The binder, a 112-residue nanobody (VHH), covered a surface of a bacterial plasmid stabilization protein formed by two helical segments and the strand near the N-terminus. Hydrophobic side chains there were interspersed with charged and polar ones.

Target sequence: MNFILSDEARDDLIDIQDYIALDSPRQAERVIDDIFTVFDKLAANPMIGHVREDLTSRPVRFFSVHSYLIIYNATSRPLSIVRILSGYRDIAVLLE

Starting nanobody sequence: EVQLVESGGGLVQAGGSLRLSCVASGIITDKNVLAWYRQPPGNERDWVATIFLSVKTYADSVKGRFTVSRDNAKNTLYLQMNSLEPEDTATYYCWDQQRKIWGQGTLVTVSS

Predicted starting complex, target first:
């Protein structure tokens, strides 16, 4: 894999799938596929996301897909996926 | 304690096919991150394929030739290997990321 999922990112993906699947298993599959497609895109070009110093001092970048934020370490090789969080959550607290 | 046991390795001619199995002694689901790795003789263990949720991913060297799949009812992970080449010769291992366990390995030898 051109990227690695942290344990937290794996759990985030499970939660996303389970949440969406309550209404539509097919939509859950499509959203997860879209997120993984973005992981490949980020692994190929790590600098396309943006920094959010207002949210965290950690050396991570952010990239949106659907209503989720992918949080990743752009300098790690393989690329490290740190979290995948809803944009409405208190992301600063979750990244502490 | 869960164990993983690979089987299905053997000697095959180049261009041939094999199917590997990895049977878990515990429950596996789509929420397990399950992978195949291989260790060519005298080399390090290399990633081959991963299955997690609805997603299957492959190393570039095996894309289009290998297919990973899972049968949750049988607690079994599969690797279908087609169009085998001599460079596919290796010991193949299954890996469960959450449990951090490896199988014992199964040897695949591809002759020209």
């Amino acid at each position: 894999m051109n990227f690695i999922l942290s344990d937290e990112a794996r759990d985030d993906l499970i939660d996303i799938q389970d949440y969406i699947a309550l209404d539509s298993p097919r939509q859950a599959e499509r959203v997860i596929d879209d997120i993984f497609t973005v992981f490949d895109k980020l692994a190929a070009n790590p600098m396309i996301g943006h920094v959010r110093e207002d949210l965290t001092s950690r050396p991570v970048r952010f990239f949106s897909v659907h209503s989720y934020l992918i949080i990743y370490n752009a300098t790690s090789r393989p690329l490290s996926i740190v979290r995948i969080l809803s944009g409405y959550r208190d992301i600063a607290v979750l990244l502490e | 304690e869960v164990q993983l046991v690979e089987s299905g390795g053997g000697l095959v001619q180049a261009g041939g096919s094999l199917r590997l199995s990895c049977v878990a002694s515990g429950i596996i689901t789509d929420k397990n991150v399950l992978a195949w790795y291989r260790q060519p003789p005298g080399n390090e263990r290399d990633w081959v394929a991963t299955i997690f949720l609805s997603v299957k991913t492959y190393a570039d060297s095996v894309k289009g030739r290998f297919t990973v799949s899972r049968d949750n009812a049988k607690n079994t992970l599969y690797l279908q290997m087609n169009s085998l080449e001599p460079e596919d010769t290796a010991t193949y291992y299954c890996w469960d990321q959450q449990r951090k366990i490896w199988g014992q390995g199964t040897l695949v030898t591809v002759s020209s």

No design described here was made or assayed, and all structures and outcomes were computed. Residues are numbered sequentially along each chain, not by an antibody convention. Each variant was built on and compared with the current lead, initially the starting nanobody.

## Variant 1: position 52

The first variant had tyrosine in place of Phe52, a CDR2 residue that lay against Leu5, Arg10, Leu13, Ile14 and Phe36 of the target. Under this substitution, predicted affinity dropped sharply, and the lead was kept. The complex could not be modelled reliably. Tyrosine adds only a hydroxyl, which suggested that this largely hydrophobic site lacked either room or a hydrogen-bonding partner for it.

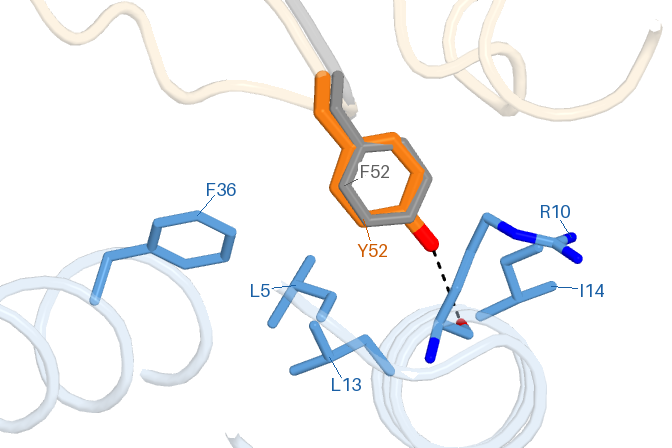
Tyrosine in place of Phe52 near target Leu5, Arg10, Leu13, Ile14 and Phe36, with the old side chain gray, the new one orange and target residues blue. These views use one predicted model apiece and draw its polar contacts as dashes; the text goes by what most predictions agree on, which may be fewer bonds.

## Variant 2: position 56

Threonine was put in place of Lys56, a CDR2 residue without a consistent target contact. With this change applied, binding was expected to persist about unchanged, and the substitution was not adopted. Thr56 made no stable contact either, so the position probably contributed little to the interface.

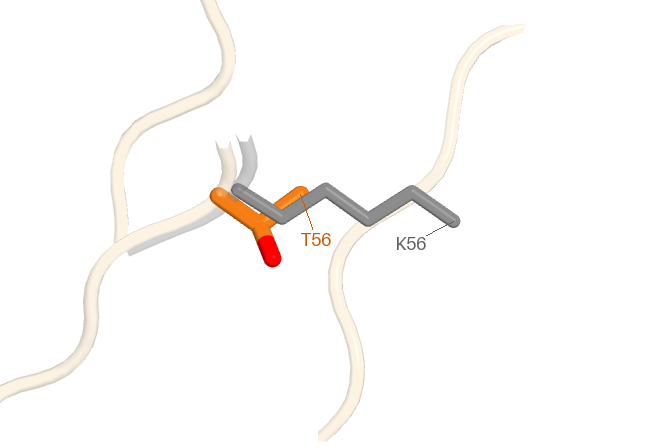
Threonine in place of Lys56, with no target residue near enough to be drawn.

## Variant 3: positions 33, 52 and 100

This variant combined tryptophan in place of Val33 (CDR1), leucine in place of Phe52 and leucine in place of Lys100 (CDR3). Val33 had rested on target Arg10, Phe52 had occupied its hydrophobic site, and Lys100 had no lasting contact. The predicted consequence was much worse binding, so all three were discarded. No dependable binding arrangement emerged. Crowding by tryptophan and loss of the phenyl ring were both plausible causes, but could not be separated.

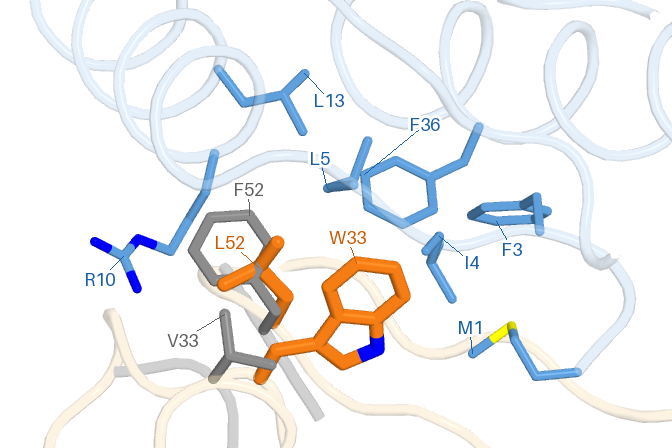
Leucine in place of Phe52 and tryptophan in place of Val33, with target Met1, Phe3, Ile4, Leu5, Arg10, Leu13 and Phe36.

## Variant 4: position 55

Serine was introduced in place of Val55, which touched target Ile32 and Phe36 from CDR2. Taken on its own, the substitution appeared roughly binding-neutral in the model, and valine was retained. Ser55 still touched Phe36 and hydrogen-bonded to target Asp33. That bond may have offset the lost packing on Ile32.

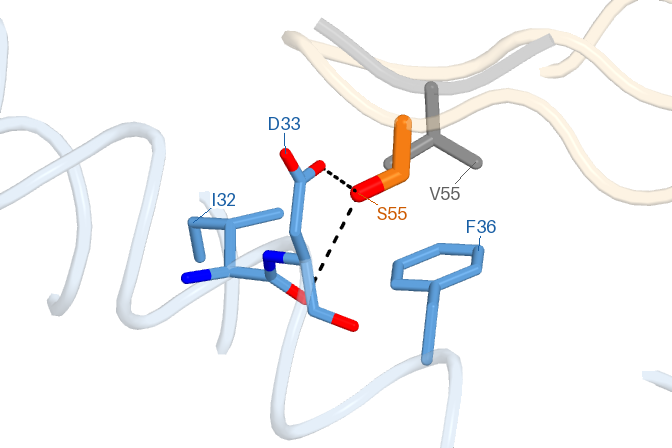
Serine in place of Val55, with target Ile32, Asp33 and Phe36.

## Variant 5: position 52

Lysine was put in place of Phe52, whose ring contacted target Leu5, Arg10, Leu13, Ile14 and Phe36. In the computational screen, this was predicted to weaken binding greatly, and the lead stood. The nanobody could not be placed with confidence. A flexible, charged chain was presumably a poor replacement for a ring among hydrophobic groups and beside the positive Arg10.

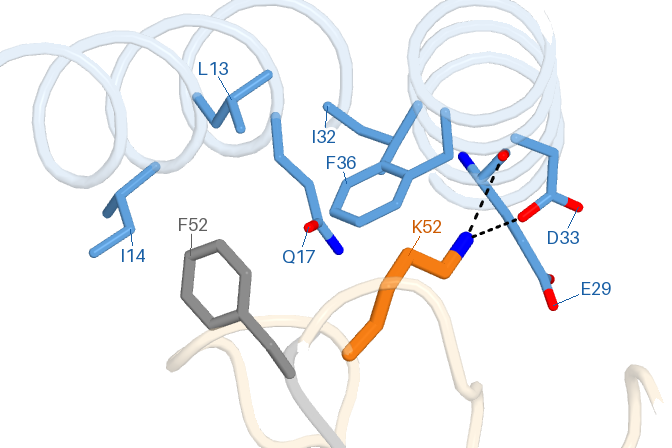
Lysine in place of Phe52, with target Leu13, Ile14, Gln17, Glu29, Ile32, Asp33 and Phe36.

## Variant 6: position 57

This variant carried lysine in place of Thr57, a CDR2 residue that only grazed target Met1. Under the substitution, predicted affinity rose, and the variant became the current lead. Lys57 lay along target Met1 and Phe36 and formed a salt bridge with Asp40. Its longer chain apparently reached surface that threonine could not, supplying both hydrocarbon packing and a complementary charge.

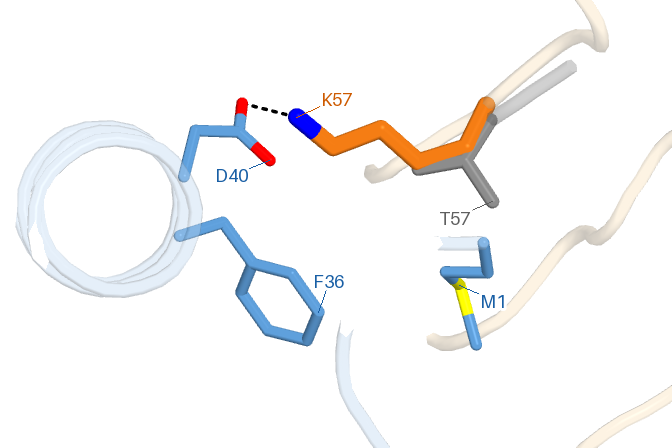
Lysine in place of Thr57, with target Met1, Phe36 and Asp40.

## Variant 7: position 31

Leucine was introduced in place of Lys31, a CDR1 residue that packed against target Ile14 and formed a salt bridge with Asp18. With leucine there, binding was expected to weaken substantially, so lysine was kept. Leu31 still touched Ile14, and its backbone hydrogen-bonded to target Arg10, but the salt bridge was gone. Binder Leu53 also lost contact with target Leu13. Hydrophobic packing alone seemed unable to replace the charge pair.

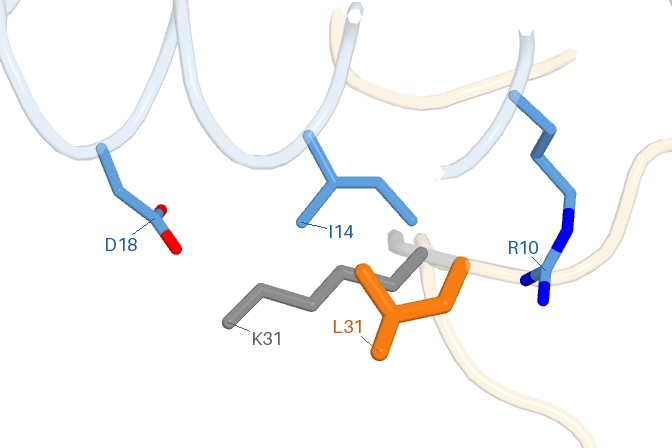
Leucine in place of Lys31, with target Arg10, Ile14 and Asp18.

## Variant 8: position 52

Isoleucine was put in place of Phe52, which still bridged target Leu5, Arg10, Leu13, Ile14 and Phe36. The modelled consequence was worse binding, and the lead was unchanged. Ile52 reached Arg10 and Phe36 but not Leu5, Leu13 or Ile14. Although hydrophobic, the smaller, branched side chain probably underfilled the site.

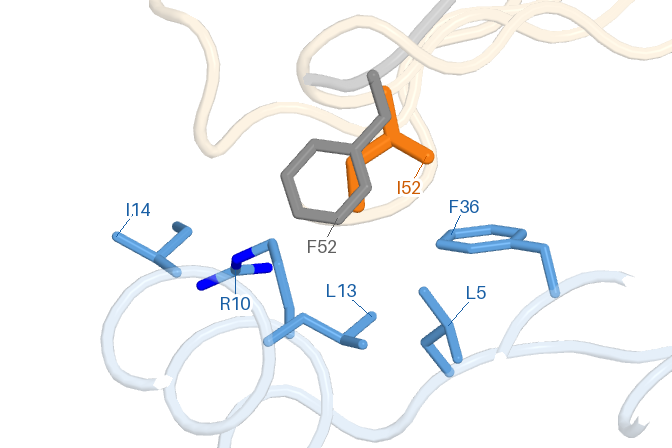
Isoleucine in place of Phe52, with target Leu5, Arg10, Leu13, Ile14 and Phe36.

## Variant 9: position 33

This variant had isoleucine in place of binder Val33, which rested on target Arg10. Taken alone, the substitution was predicted to favor binding, and it joined Lys57 in the current lead. Ile33 kept the Arg10 contact and also reached target Leu5. The additional carbon likely extended the hydrophobic packing while preserving valine's branched shape.

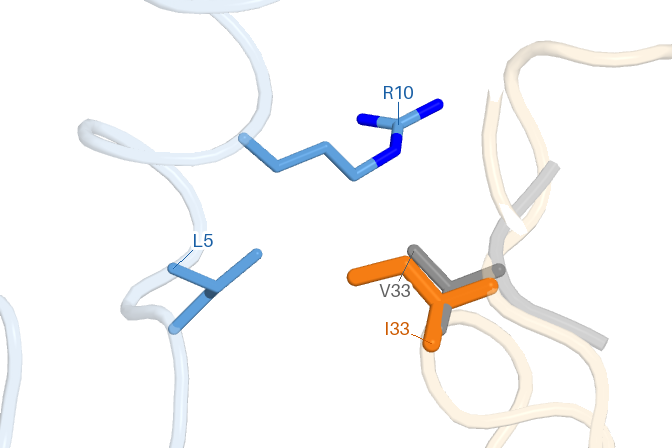
Isoleucine in place of Val33, with target Leu5 and Arg10.

## Variant 10: positions 31, 55 and 57

Valine in place of Lys31 was combined with asparagine in place of both Val55 and Lys57. In the current lead, Lys31 touched target Ile14, paired with Asp18 and made a backbone hydrogen bond to Arg10. Val55 touched target Phe36, while Lys57 contacted Met1, Phe36 and Asp40. The screen predicted far weaker binding, and the set was dropped.

Val31 kept the Ile14 and Arg10 contacts, Asn55 added a hydrogen bond to target Asp33 while still touching Phe36, and Asn57 merely brushed target Phe3, Phe36 and Asp40. The loss of two salt bridges and of close packing at position 57 offered a likely explanation, although the shares were unresolved.

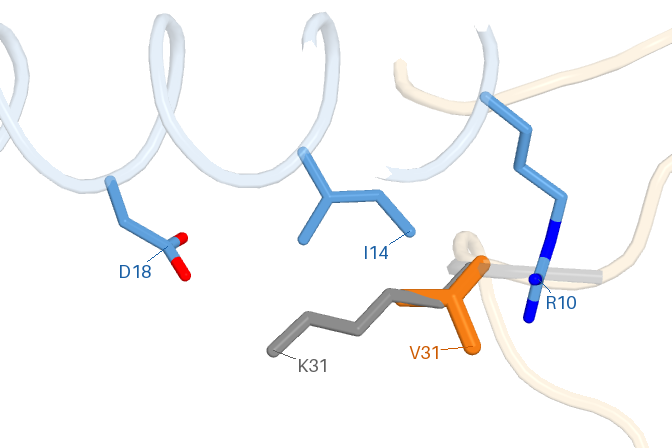
Valine in place of Lys31, with target Arg10, Ile14 and Asp18.

## Variant 11: positions 33, 54 and 57

This variant carried glutamine in place of Ile33, aspartate in place of Ser54 (CDR2) and phenylalanine in place of Lys57. On the target, Ile33 had touched Leu5 and Arg10, Ser54 had touched Glu29, and Lys57 had contacted Met1, Phe36 and Asp40. Under these substitutions, predicted affinity moved upward, and all three entered the current lead.

Gln33 packed against target Arg10 and hydrogen-bonded to it, Asp54 had no persistent contact, and Phe57 nestled against target Met1, Phe3 and Phe36. Elsewhere, binder Asp30 gained a hydrogen bond to target Gln17, binder Gln97 came to rest on Arg10, and Lys100 approached that like-charged arginine. Lost were the hydrogen bonds from the Lys31 backbone to Arg10 and from Gln97 to the target Leu5 backbone, along with the contact of Phe52 with Leu13. Aromatic packing and the new hydrogen bonds may have outweighed these losses and that of the Asp40 salt bridge, but no single substitution could be credited.

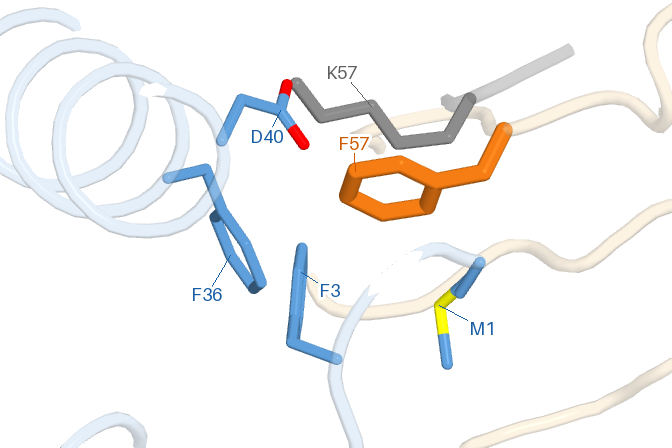
Phenylalanine in place of Lys57, with target Met1, Phe3, Phe36 and Asp40.

## Variant 12: positions 30, 52 and 53

Serine was put in place of both Asp30 (CDR1) and Phe52, and tyrosine in place of Leu53 (CDR2). Asp30 had hydrogen-bonded to target Gln17, Phe52 had touched Leu5, Arg10, Ile14 and Phe36, and Leu53 had touched Leu13 and Ile32. With the three applied, binding was expected to weaken markedly, and the lead was retained.

The nanobody docked differently. Ser30 had no regular partner, Ser52 touched only target Phe36, and Tyr53 met target Phe3 and Phe36 and hydrogen-bonded to Asp40. These contacts apparently did not compensate for those given up, though the substitutions could not be judged individually.

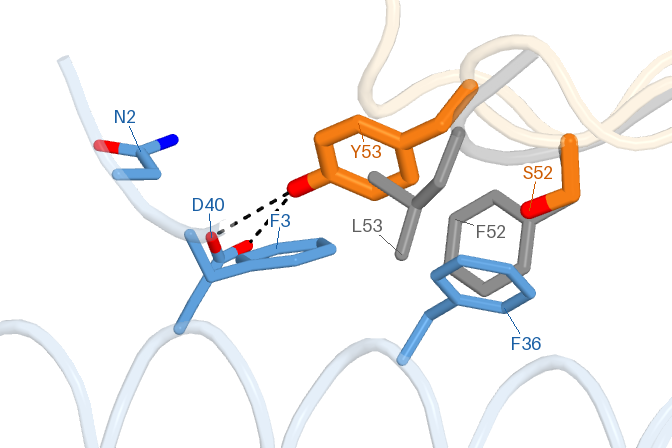
Tyrosine in place of Leu53 and serine in place of Phe52, with the old binder laid onto the new pose and target Asn2, Phe3, Phe36 and Asp40 drawn.

## Variant 13: position 52

Isoleucine in place of Phe52 was examined in the newer lead, where the ring contacted target Leu5, Arg10, Ile14 and Phe36. Here the predicted consequence was much poorer binding, and phenylalanine stayed. Ile52 again reached only Arg10 and Phe36. Binder Asp30 also lost its bond to target Gln17, and Gln33 lost both interactions with Arg10. The ring may therefore have helped hold CDR1 against the target, which would account for the larger penalty in this background.

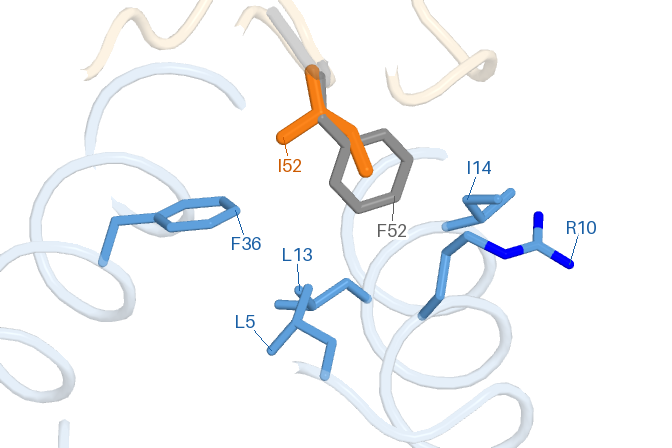
Isoleucine in place of Phe52, with target Leu5, Arg10, Leu13, Ile14 and Phe36.

## Variant 14: position 52

Arginine was introduced in place of Phe52, removing the ring from target Leu5, Arg10, Ile14 and Phe36. On its own, it appeared approximately binding-neutral in the calculations and was not adopted. The nanobody took a different pose, in which Arg52 formed a salt bridge with target Asp33 and touched Phe36. This suggested an alternative binding mode more than tolerance of charge in the original site. The contacts did not explain why lysine had fared so differently in the starting design.

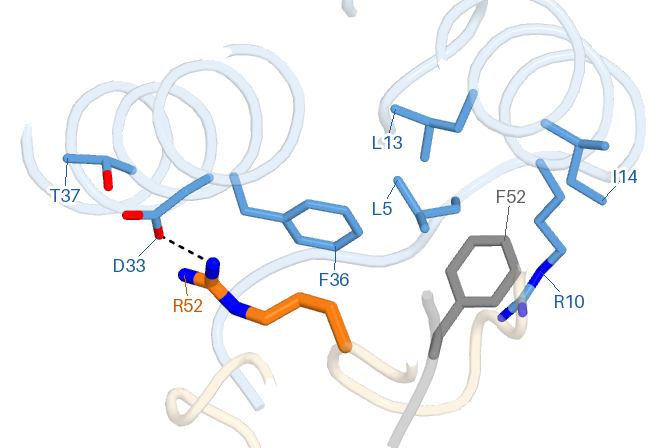
Arginine in place of Phe52, with target Leu5, Arg10, Leu13, Ile14, Asp33, Phe36 and Thr37.

## Variant 15: position 33

This variant had proline in place of Gln33, which lay against target Arg10 and hydrogen-bonded to it. The screen predicted a large loss of binding, so glutamine remained. Pro33 touched Arg10 without the bond. Phe52 regained target Leu13, but Asp30 lost target Gln17 and Gln97 lost Arg10. Because valine and isoleucine had served here without that bond, proline's constraint on the backbone probably contributed.

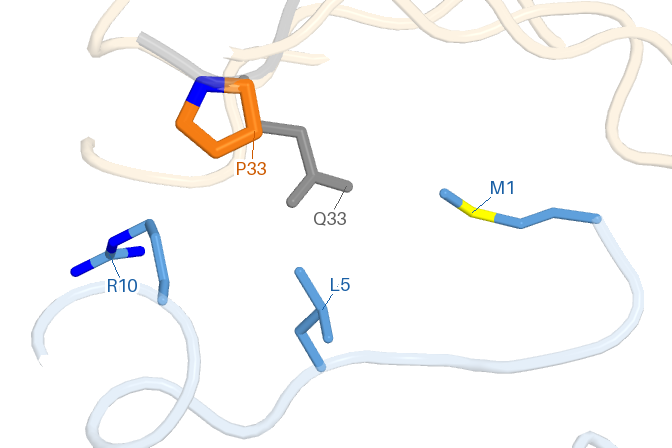
Proline in place of Gln33, with target Met1, Leu5 and Arg10.

## Variant 16: position 53

Phenylalanine was put in place of Leu53, which sat against target Leu13 and Ile32. Under this substitution, predicted affinity fell steeply, and the lead was kept. No trustworthy pose was obtained. The rigid ring may have been too bulky for this spot, consistent with the changed pose of the variant containing Tyr53.

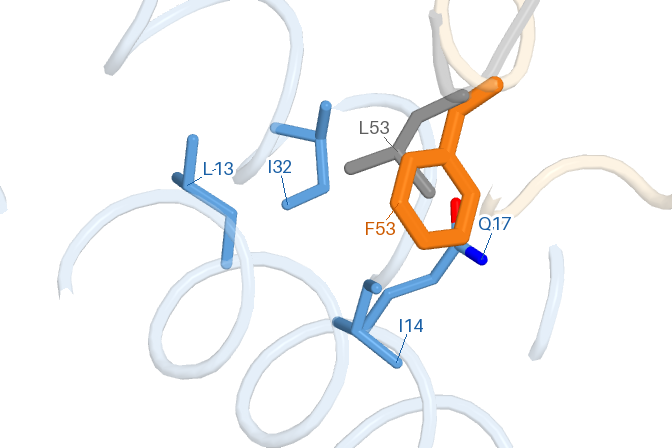
Phenylalanine in place of Leu53, laid onto the earlier design's pose, with target Leu13, Ile14, Gln17 and Ile32.

## The final design and the target's preferences

Variant 11 was the best design overall. Relative to the start, it had glutamine in place of Val33, aspartate in place of Ser54 and phenylalanine in place of Thr57. It was predicted to bind far better, and its interface was modelled with confidence.

Final nanobody sequence: EVQLVESGGGLVQAGGSLRLSCVASGIITDKNQLAWYRQPPGNERDWVATIFLDVKFYADSVKGRFTVSRDNAKNTLYLQMNSLEPEDTATYYCWDQQRKIWGQGTLVTVSS

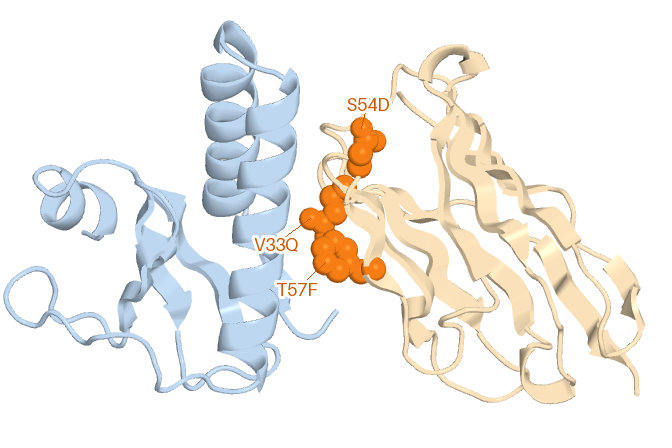
The whole final complex, with the target pale blue, the binder pale orange and side chains that differ from the start as orange spheres.

The predictions favored a hydrophobic center built on CDR2. Binder Phe52 spanned target Leu5, Arg10, Ile14 and Phe36, with aliphatic Leu53 beside it on Leu13 and Ile32. Position 57 did best with a side chain large enough to pack against target Met1 and Phe36: lysine or, alongside other substitutions, phenylalanine. Framework residues Trp47 and Thr50 also covered Met1.

Around this center, the predictions favored a positive Lys31 opposite target Asp18 and a medium-sized residue at position 33 against Arg10, either isoleucine or, in the final combination, glutamine. Binder Asp30 bonded to target Gln17, Gln97 rested on Arg10, and Lys100 paired with Asp7 despite lying near Arg10. Positions 55 and 56 tolerated small polar residues without predicted gain.

The changes to avoid, on these predictions, were removing the charge at binder position 31, placing proline at 33, putting an aromatic ring at 53 and replacing Phe52. No replacement tried at that position improved predicted binding, and the only one that matched it, arginine, did so in a different pose.